# Mutating a nanobody against a META domain-containing protein

The target was a META domain-containing protein: MKYSNNIVAVFFLPLALAACTPDESLTAFVPPGSTWTLIEMNGEPVRFDTTLTFPEPGRIEGQAVCNRYSAAQTAPYPWFDAEDFVATKMACDGLADEQAYFDTLASIAFSEVSGPSLALSGESGEELIFALQ

The starting nanobody, numbered sequentially rather than by an antibody scheme, was: QVQLVESGGGLVQAGASLRLSCAASGSFNSNSKGFPGWYRQAPGKQRELVAAISNRKPRQNYADSVKGRFTISRDRAKNMVYLQMNSLKPEDTAVYYCNFVDLGPGSYEQSWGQGTQVTVSS

Here is the predicted structure of the unmutated complex.
């Protein structure tokens, strides 16, 4: 009935406490709620749509060519280690490009945010370049 | 276990330079992804990244506040990492920590040195 209508505005303070917990992951170093579009993979411009987002501390998500994906990413910035990878299981044209993206992402160990640019790199020369959408 | 020992801190005047060194010893995970970086912690503030360098194909990451003034480098043969700090400012006053991040399957571990004090007087 009426007991809940007027009062609750104060209550986003618990969310502030979660935000006060130190987040060392890459999530803390990108704009909140930002979406990043893949523009280059392993030195070549990409011709397929792939995004990367940071929905909460220690997690990454996105839309690849065919599938949505998520992974844990708890390594402290500027390190990067995508683990516990999960994706939907849809097939479409471009599945090979998606698999190449997932394989490259799994090899990443280092990250760098520079304004609207996000570079992820692996120890063997793997590279993903994202632009802020 | 990786052991980290920092050296090179001290009291200097604004505009001076210092070179920090970090010696790493002990057992390393053979599949380690990464090498020591430099963090600092000023009184009443959270520890912050200063500079980091990747392992095999080196890339550097610098905090905005130190870009152009600080340079991270390493000597892989000696297991040393260095932080050259030029044009020091009072705001750079902090305890500087070397760390090592070991990115193992399913988790990560950080090893920290004891820190070296850098104090920059105006």
């Amino acid at each position: 009935m009426k007991y809940s209508n007027n009062i609750v505005a104060v209550f986003f303070l618990p969310l502030a406490l979660a935000a006060c917990t130190p987040d060392e992951s890459l999530t803390a170093f990108v704009p909140p709620g930002s979406t990043w579009t893949l523009i280059e993979m392993n030195g070549e411009p990409v011709r397929f749509d792939t995004t990367l987002t940071f929905p909460e501390p220690g997690r990454i998500e996105g839309q690849a060519v065919c599938n949505r994906y998520s992974a844990a990413q708890t390594a402290p910035y500027p390190w990067f280690d995508a683990e516990d990878f999960v994706a939907t299981k849809m097939a479409c044209d471009g599945l090979a490009d998606e698999q190449a993206y997932f394989d490259t992402l799994a090899s990443i160990a280092f990250s760098e945010v520079s304004g609207p640019s996000l570079a992820l790199s692996g120890e063997s020369g793997e590279e993903l370049i994202f632009a802020l959408q | 276990q990786v052991q980290l020992v920092e050296s090179g801190g001290g009291l200097v005047q604004a505009g001076a330079s210092l070179r920090l060194s970090c010696a790493a010893s002990g057992s390393f995970n053979s599949n380690s992804k990464g090498f020591p970086g430099w963090y600092r912690q000023a009184p009443g503030k959270q520890r912050e990244l200063v500079a980091a360098i990747s392992n095999r194909k080196p890339r550097q990451n610098y905090a905005d506040s130190v870009k152009g003034r600080f340079t991270i480098s390493r000597d892989r043969a000696k297991n040393m990492v260095y932080l050259q700090m030029n044009s020091l400012k009072p705001e750079d006053t902090a305890v500087y920590y070397c760390n090592f991040v070991d990115l193992g399957p399913g988790s990560y571990e950080q090893s920290w040195g004891q820190g070296t004090q850098v104090t920059v007087s105006s």

Every structure here was computed, and every binding outcome is a prediction from a modelled interface, not a measurement.

## 1. Ile53 to Thr and Tyr108 to Phe

Changing the nanobody's Ile53 to Thr and Tyr108 to Phe was predicted to diminish binding sharply. In the starting design, which served as the parent, Ile53 in CDR2 only grazed the target's Phe110, while Tyr108 in CDR3 lay against a target loop at Thr74, Ala75 and Pro76. The mutant could not be placed reliably on the target, so there were no new contacts to inspect. Either the lost tyrosine hydroxyl or the smaller, more polar residue at 53 could have been responsible.

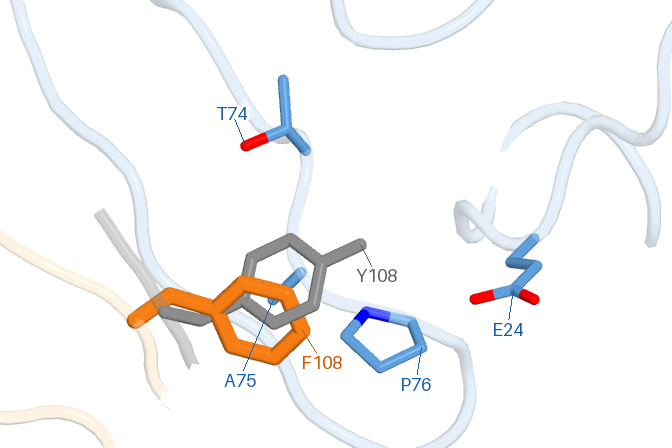
Tyr108 to Phe is overlaid on the parent's pose, with the old side chain gray, the new one orange, and target residues Glu24, Thr74, Ala75 and Pro76 blue. The close-ups each come from a single predicted structure, whose polar contacts are dashed; the text follows the consensus of the predictions, so the two can differ.

## 2. Gln60 to Glu and Gly106 to Arg

With Gln60 to Glu and Gly106 to Arg, predicted binding was much weaker. Gln60 in CDR2 had brushed the target's Phe110 and Glu112, and the backbone of Gly106 in CDR3 had hydrogen-bonded to the target's Glu83. No dependable complex emerged for the mutant. A new carboxylate near Glu112 may have been repelled, or arginine may have restricted a loop shape that glycine allowed, but the two effects could not be separated.

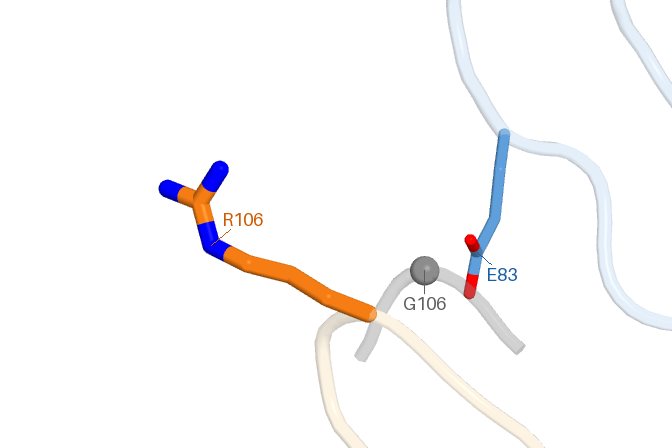
Gly106 to Arg is superimposed on the parent's pose beside the target's Glu83.

## 3. Val101 to Phe and Gly106 to Tyr

Two CDR3 mutations, Val101 to Phe and Gly106 to Tyr, were together predicted to diminish binding greatly. Val101 had rested on the target's Pro76 and Trp79, a nonpolar surface suited to an aliphatic side chain, and Gly106 had supplied the backbone bond to Glu83. The mutant's placement was uncertain. A rigid ring might have crowded either site.

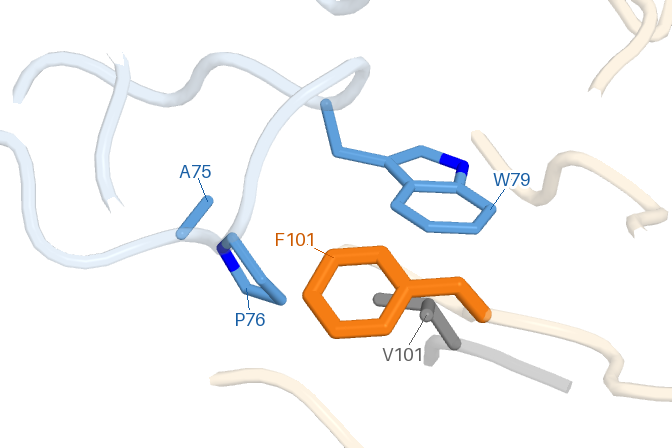
Val101 to Phe is shown with the target's Ala75, Pro76 and Trp79.

## 4. Lys57 to Thr

Lys57 to Thr, alone in CDR2, left predicted binding far weaker. The lysine had made only glancing contact with the target's Glu123 and Gly125, yet without it the model found no convincing arrangement. Losing a positive charge near an acidic loop may have mattered, though such light contacts hardly explain so large an effect.

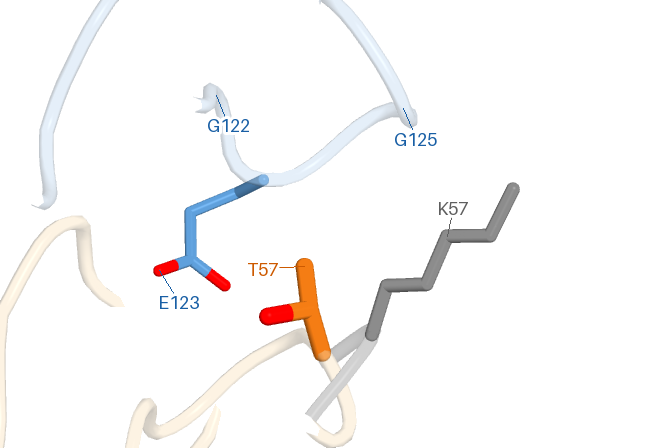
Lys57 to Thr is laid onto the parent's pose near the target's Gly122, Glu123 and Gly125.

## 5. Val101 to Ala and Ser107 to Gly

Predicted binding fell steeply with Val101 to Ala and Ser107 to Gly. In the parent's CDR3, Val101 met the target's Pro76 and Trp79, whereas Ser107 scarcely reached its Asp81 and Glu83. The mutant gave no trustworthy structure of the complex. Alanine was plausibly too short to cover the nonpolar patch, and a further glycine could have loosened the loop, so neither can be blamed alone.

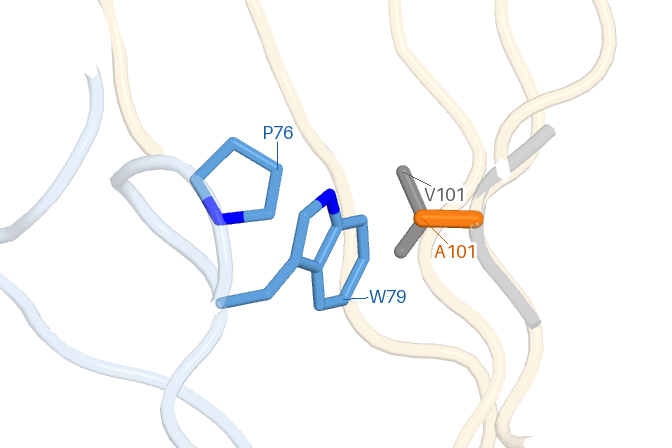
Val101 to Ala appears on the parent's pose with the target's Pro76 and Trp79.

## 6. Lys33 to Gln

The CDR1 mutation Lys33 to Gln was predicted to diminish binding severely. Lys33 had leaned on Ala109 in a target strand, and where the glutamine would sit remained unclear. Glutamine is shorter and neutral, so I would infer that the site needed lysine's long aliphatic stem, its charge near the target's Asp81, or both.

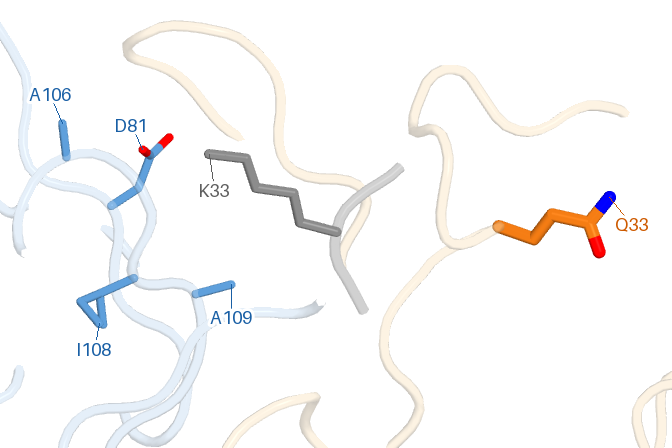
Lys33 to Gln is overlaid on the parent's pose among the target's Asp81, Ala106, Ile108 and Ala109.

## 7. Ser54 to Arg and Arg56 to Tyr

Pairing Ser54 to Arg with Arg56 to Tyr in CDR2 gave much weaker predicted binding. Ser54 had sat against the target's Phe110, while Arg56 had lain along its Glu123, with hydrogen bonds involving the backbone of each. The mutant had no well-defined position on the target. Arginine may have been too large for the serine's space, and tyrosine may have disturbed the hold on Glu123.

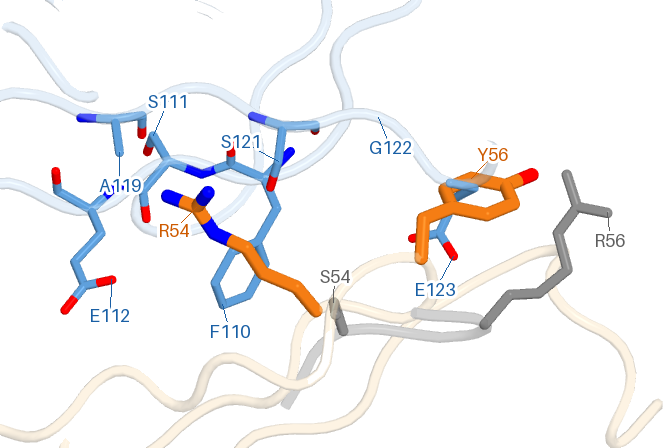
Ser54 to Arg and Arg56 to Tyr are set on the parent's pose, with target residues including Phe110, Glu112, Ser121 and Glu123.

## 8. Tyr108 to Ile

Tyr108 to Ile made predicted binding far weaker. The tyrosine had spread across the target's Thr74, Ala75 and Pro76, and no reliable contacts could be assigned to its replacement. A short, branched side chain probably could not cover that loop as a flat ring did. The first mutant kept a ring and also fared badly, but its second mutation left the importance of the hydroxyl unresolved.

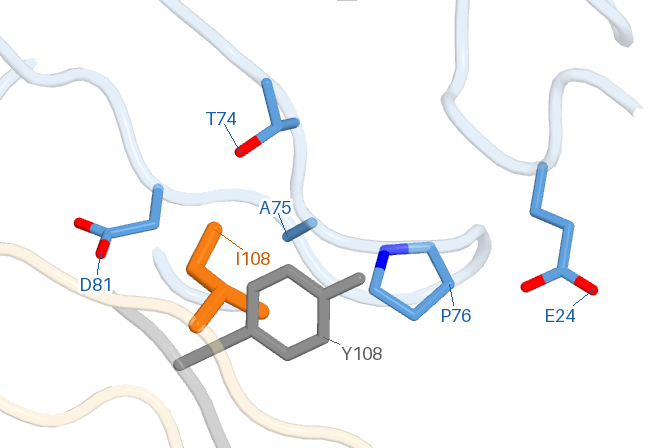
Tyr108 to Ile is shown with the target's Glu24, Thr74, Ala75, Pro76 and Asp81.

## 9. Ile53 to Met and Gly106 to Tyr

Ile53 to Met with Gly106 to Tyr was predicted to diminish binding heavily. Neither the light touch of residue 53 on the target's Phe110 nor the backbone bond from residue 106 to its Glu83 could be followed in the poorly defined complex. Every mutant that altered either position had lost ground, which hinted at constraints on loop shape, although neither position was changed alone.

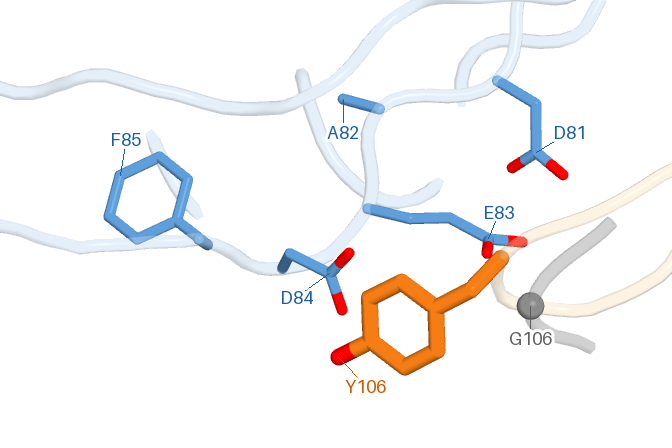
Gly106 to Tyr is superimposed on the parent's pose alongside the target segment from Asp81 to Phe85.

## 10. Leu103 to Phe

After Leu103 to Phe in CDR3, predicted binding was much weaker. Leucine had nestled against the target's Trp79, whereas the mutant could not be positioned with confidence. Both side chains are hydrophobic, so the likelier difficulty was fitting a larger, stiffer group into this parent's interface.

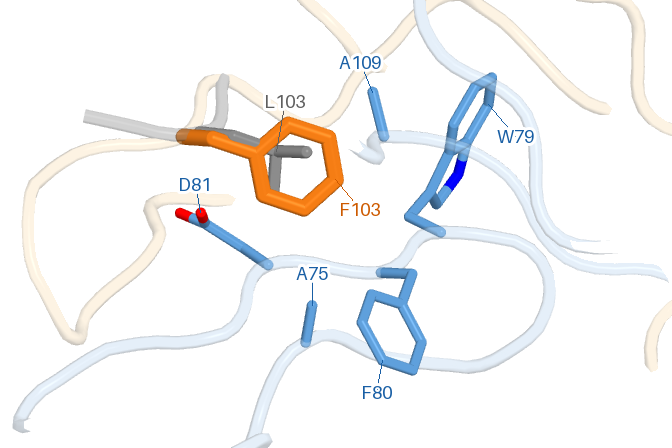
Leu103 to Phe is laid onto the parent's pose with the target's Ala75, Trp79, Phe80, Asp81 and Ala109.

## 11. Lys57 to Thr and Arg59 to Tyr

Lys57 to Thr with Arg59 to Tyr, both in CDR2, was predicted to boost binding, and this mutant became the parent. Where lysine had only skimmed the target's Glu123, Thr57 packed against it and hydrogen-bonded to its backbone. Arg59 had contacted the target's Phe110, hydrogen-bonded to Ser121 and formed a salt bridge with Glu127, while Tyr59 instead lay against Glu123.

The interface also shifted elsewhere. The nanobody's Ser54 left Phe110 to hydrogen-bond with Glu123. In its framework, Tyr39 gained a hydrogen bond to the target's Trp79 and Leu49 exchanged Tyr77 for Trp79, while Ala52 in CDR2 lost contact with the target's Pro78.

Since Thr57 alone had been damaging, Tyr59 made the difference in that background, though it was never tested with Lys57. My reading is that gathering contacts around Glu123 and Trp79 outweighed the lost salt bridge.

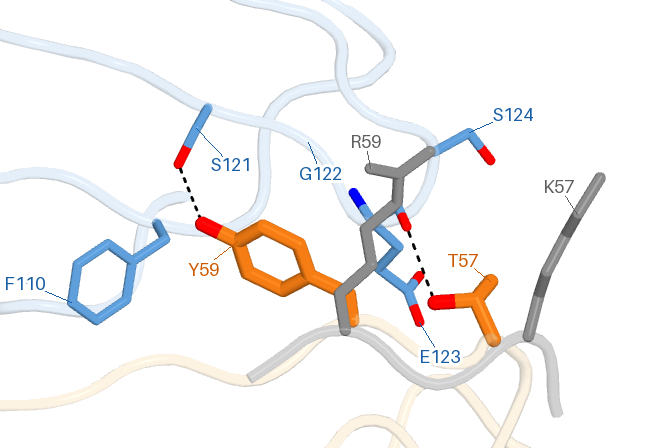
Lys57 to Thr and Arg59 to Tyr are shown with the earlier nanobody laid onto the new pose, beside the target's Phe110 and Ser121 through Ser124.

## 12. Leu103 to Phe

On the parent carrying Thr57 and Tyr59, Leu103 to Phe was again predicted to diminish binding sharply. Leucine now touched the target's Asp81 as well as Trp79, and replacing it left the complex unresolved. The CDR2 changes had apparently done too little to accommodate a ring here.

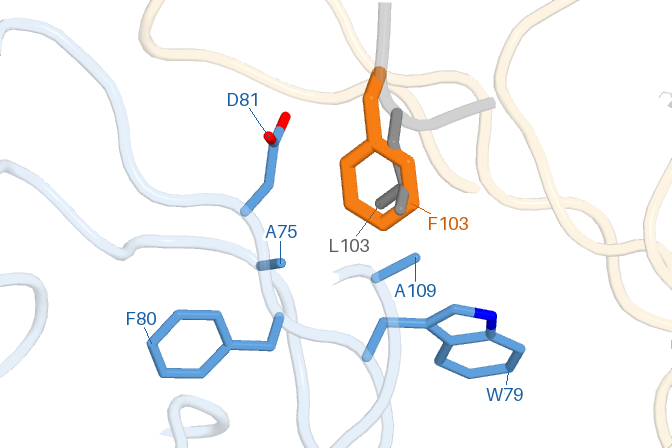
Leu103 to Phe is drawn among the target's Ala75, Trp79, Phe80, Asp81 and Ala109.

## 13. Val101 to Met

Val101 to Met gave stronger predicted binding and was carried forward. In the current parent, valine reached only the target's Trp79, but methionine spanned both Trp79 and Pro76, recovering a contact present at the start. Its long, unbranched side chain could presumably bend to fit between the two rings. That would also fit the poor showing of short alanine and rigid phenylalanine here, although each had come with another mutation.

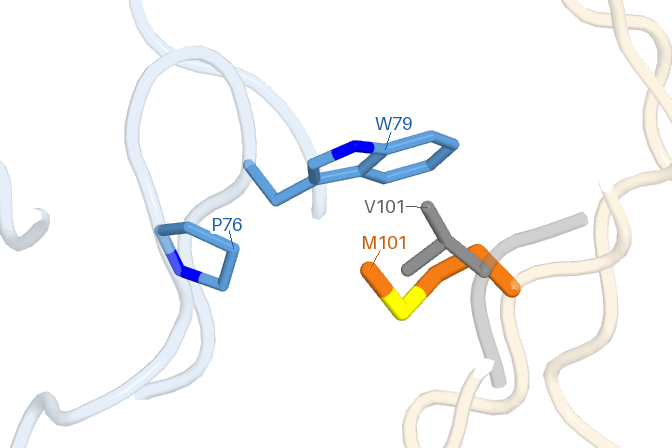
Val101 to Met is shown beside the target's Pro76 and Trp79.

## 14. Leu103 to Phe

With Met101 in place, Leu103 to Phe left predicted binding essentially unchanged, and the parent kept its leucine. That leucine contacted the target's Trp79, Asp81 and Ala109, and phenylalanine kept the first two while trading Ala109 for Ala75. Only residue 101 distinguished this mutant from mutant 12, so methionine appeared to make the ring tolerable, perhaps by steadying CDR3 on the target.

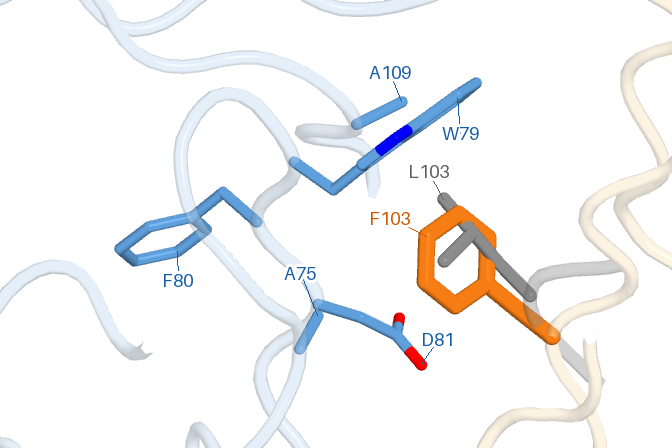
Leu103 to Phe appears with target residues Ala75, Trp79, Phe80, Asp81 and Ala109.

## 15. Tyr59 to Lys and Leu103 to Val

Predicted binding was far weaker for Tyr59 to Lys combined with Leu103 to Val. In this parent, Tyr59 lay against the target's Phe110 and Glu123 and hydrogen-bonded to Ser121, while Leu103 covered Trp79, Asp81 and Ala109. The mutant yielded no credible placement. Lysine lacks tyrosine's broad face and valine lacks leucine's reach, so packing may have suffered in either loop.

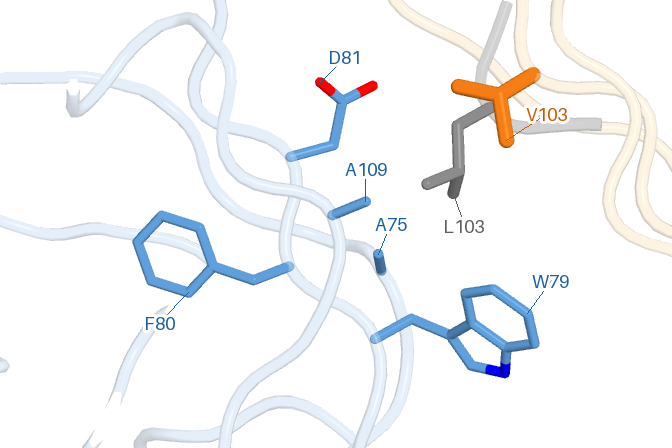
Leu103 to Val is overlaid on the parent's pose near the target's Ala75, Trp79, Phe80, Asp81 and Ala109.

## 16. Phe28 to Leu

Phe28 to Leu in CDR1 was predicted to diminish binding greatly. Phe28 had no persistent contact with the target, and the mutant's orientation was uncertain, so contacts do not explain the result. The ring may have supported CDR1 from within the nanobody.

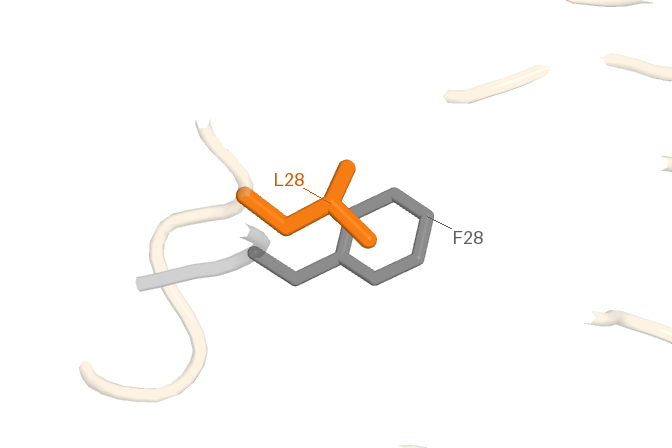
Phe28 to Leu is shown with no target residue close enough to be drawn.

## 17. Gly34 to Ser and Leu103 to Phe

Gly34 to Ser with Leu103 to Phe was predicted to boost binding, and both mutations were kept. Phe103 again exchanged leucine's contact with the target's Ala109 for Ala75, while staying on Trp79 and Asp81. Residue 34 in CDR1 made no lasting target contact as either glycine or serine, and the backbone bond from Gly106 to the target's Glu83 disappeared.

Because Phe103 alone had been neutral on this parent, the comparison pointed to Ser34, whether independently or in concert with the ring. Serine may have stiffened CDR1, but the contacts offer no direct explanation.

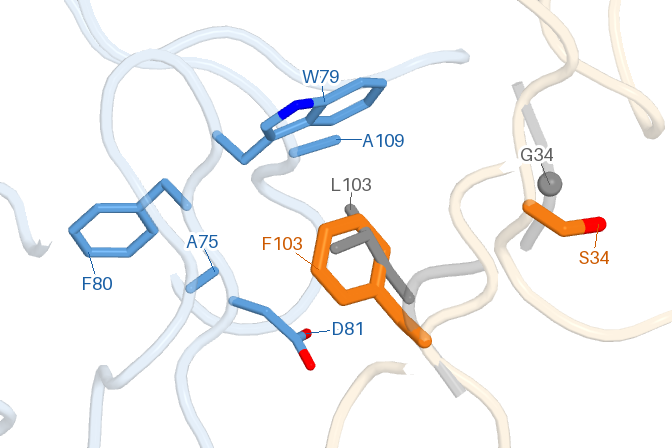
Gly34 to Ser and Leu103 to Phe are shown with the target's Ala75, Trp79, Phe80, Asp81 and Ala109.

## The final design and what the predictions favor

Mutant 17 was the best design, with far stronger predicted binding than the start and a confidently modelled interface. It carried Gly34 to Ser, Lys57 to Thr, Arg59 to Tyr, Val101 to Met and Leu103 to Phe.

Its sequence was: QVQLVESGGGLVQAGASLRLSCAASGSFNSNSKSFPGWYRQAPGKQRELVAAISNRTPYQNYADSVKGRFTISRDRAKNMVYLQMNSLKPEDTAVYYCNFMDFGPGSYEQSWGQGTQVTVSS

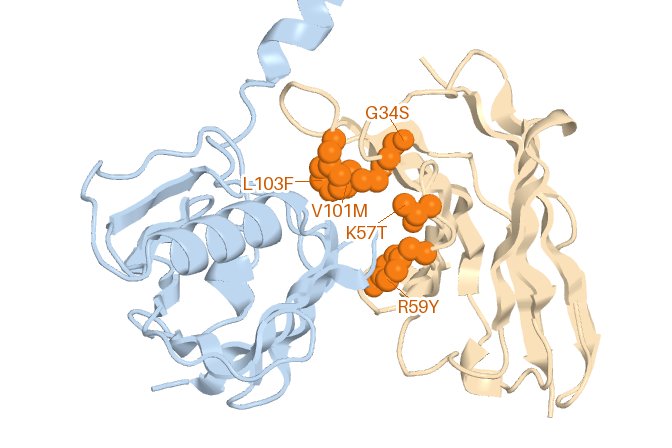
The whole final complex is shown with the target pale blue, the nanobody pale orange, and the side chains that differ from the start as orange spheres.

The predictions favored a nonpolar cover over the target's Trp79 and Phe110. The nanobody's Phe35, Leu49 and Ala52 touched both rings, with Tyr39 hydrogen-bonding to Trp79 and Asn61 resting on Phe110. In CDR3, the preferred set was a flexible methionine at 101 across Pro76 and Trp79, a tyrosine at 108 along Thr74 to Pro76, and a sizeable hydrophobic residue at 103. Phenylalanine suited that last position only once Met101 was present.

Around this core, the predictions favored polar partners for the target's acidic residues. Its Glu123 was held by hydrogen bonds from the small Ser54 and Thr57, a salt bridge from Arg56, and the ring of Tyr59, which also hydrogen-bonded to the target's Ser121. A long, positive side chain suited position 33, where lysine ultimately formed a salt bridge with the target's Asp81 and a hydrogen bond to the backbone of Ile108. The nanobody's Asp64 remained near the like-charged Glu112 of the target, a possible liability that went untested.

The predictions argued against glutamine at 33, isoleucine at 108, leucine at 28, and Thr57 without Tyr59. Less conclusively, they also argued against bulky residues at 54 and 106. They favored keeping Phe28 and adding Ser34 alongside Phe103, even though neither CDR1 residue steadily touched the target, so each side chain is best chosen together with the residues around it.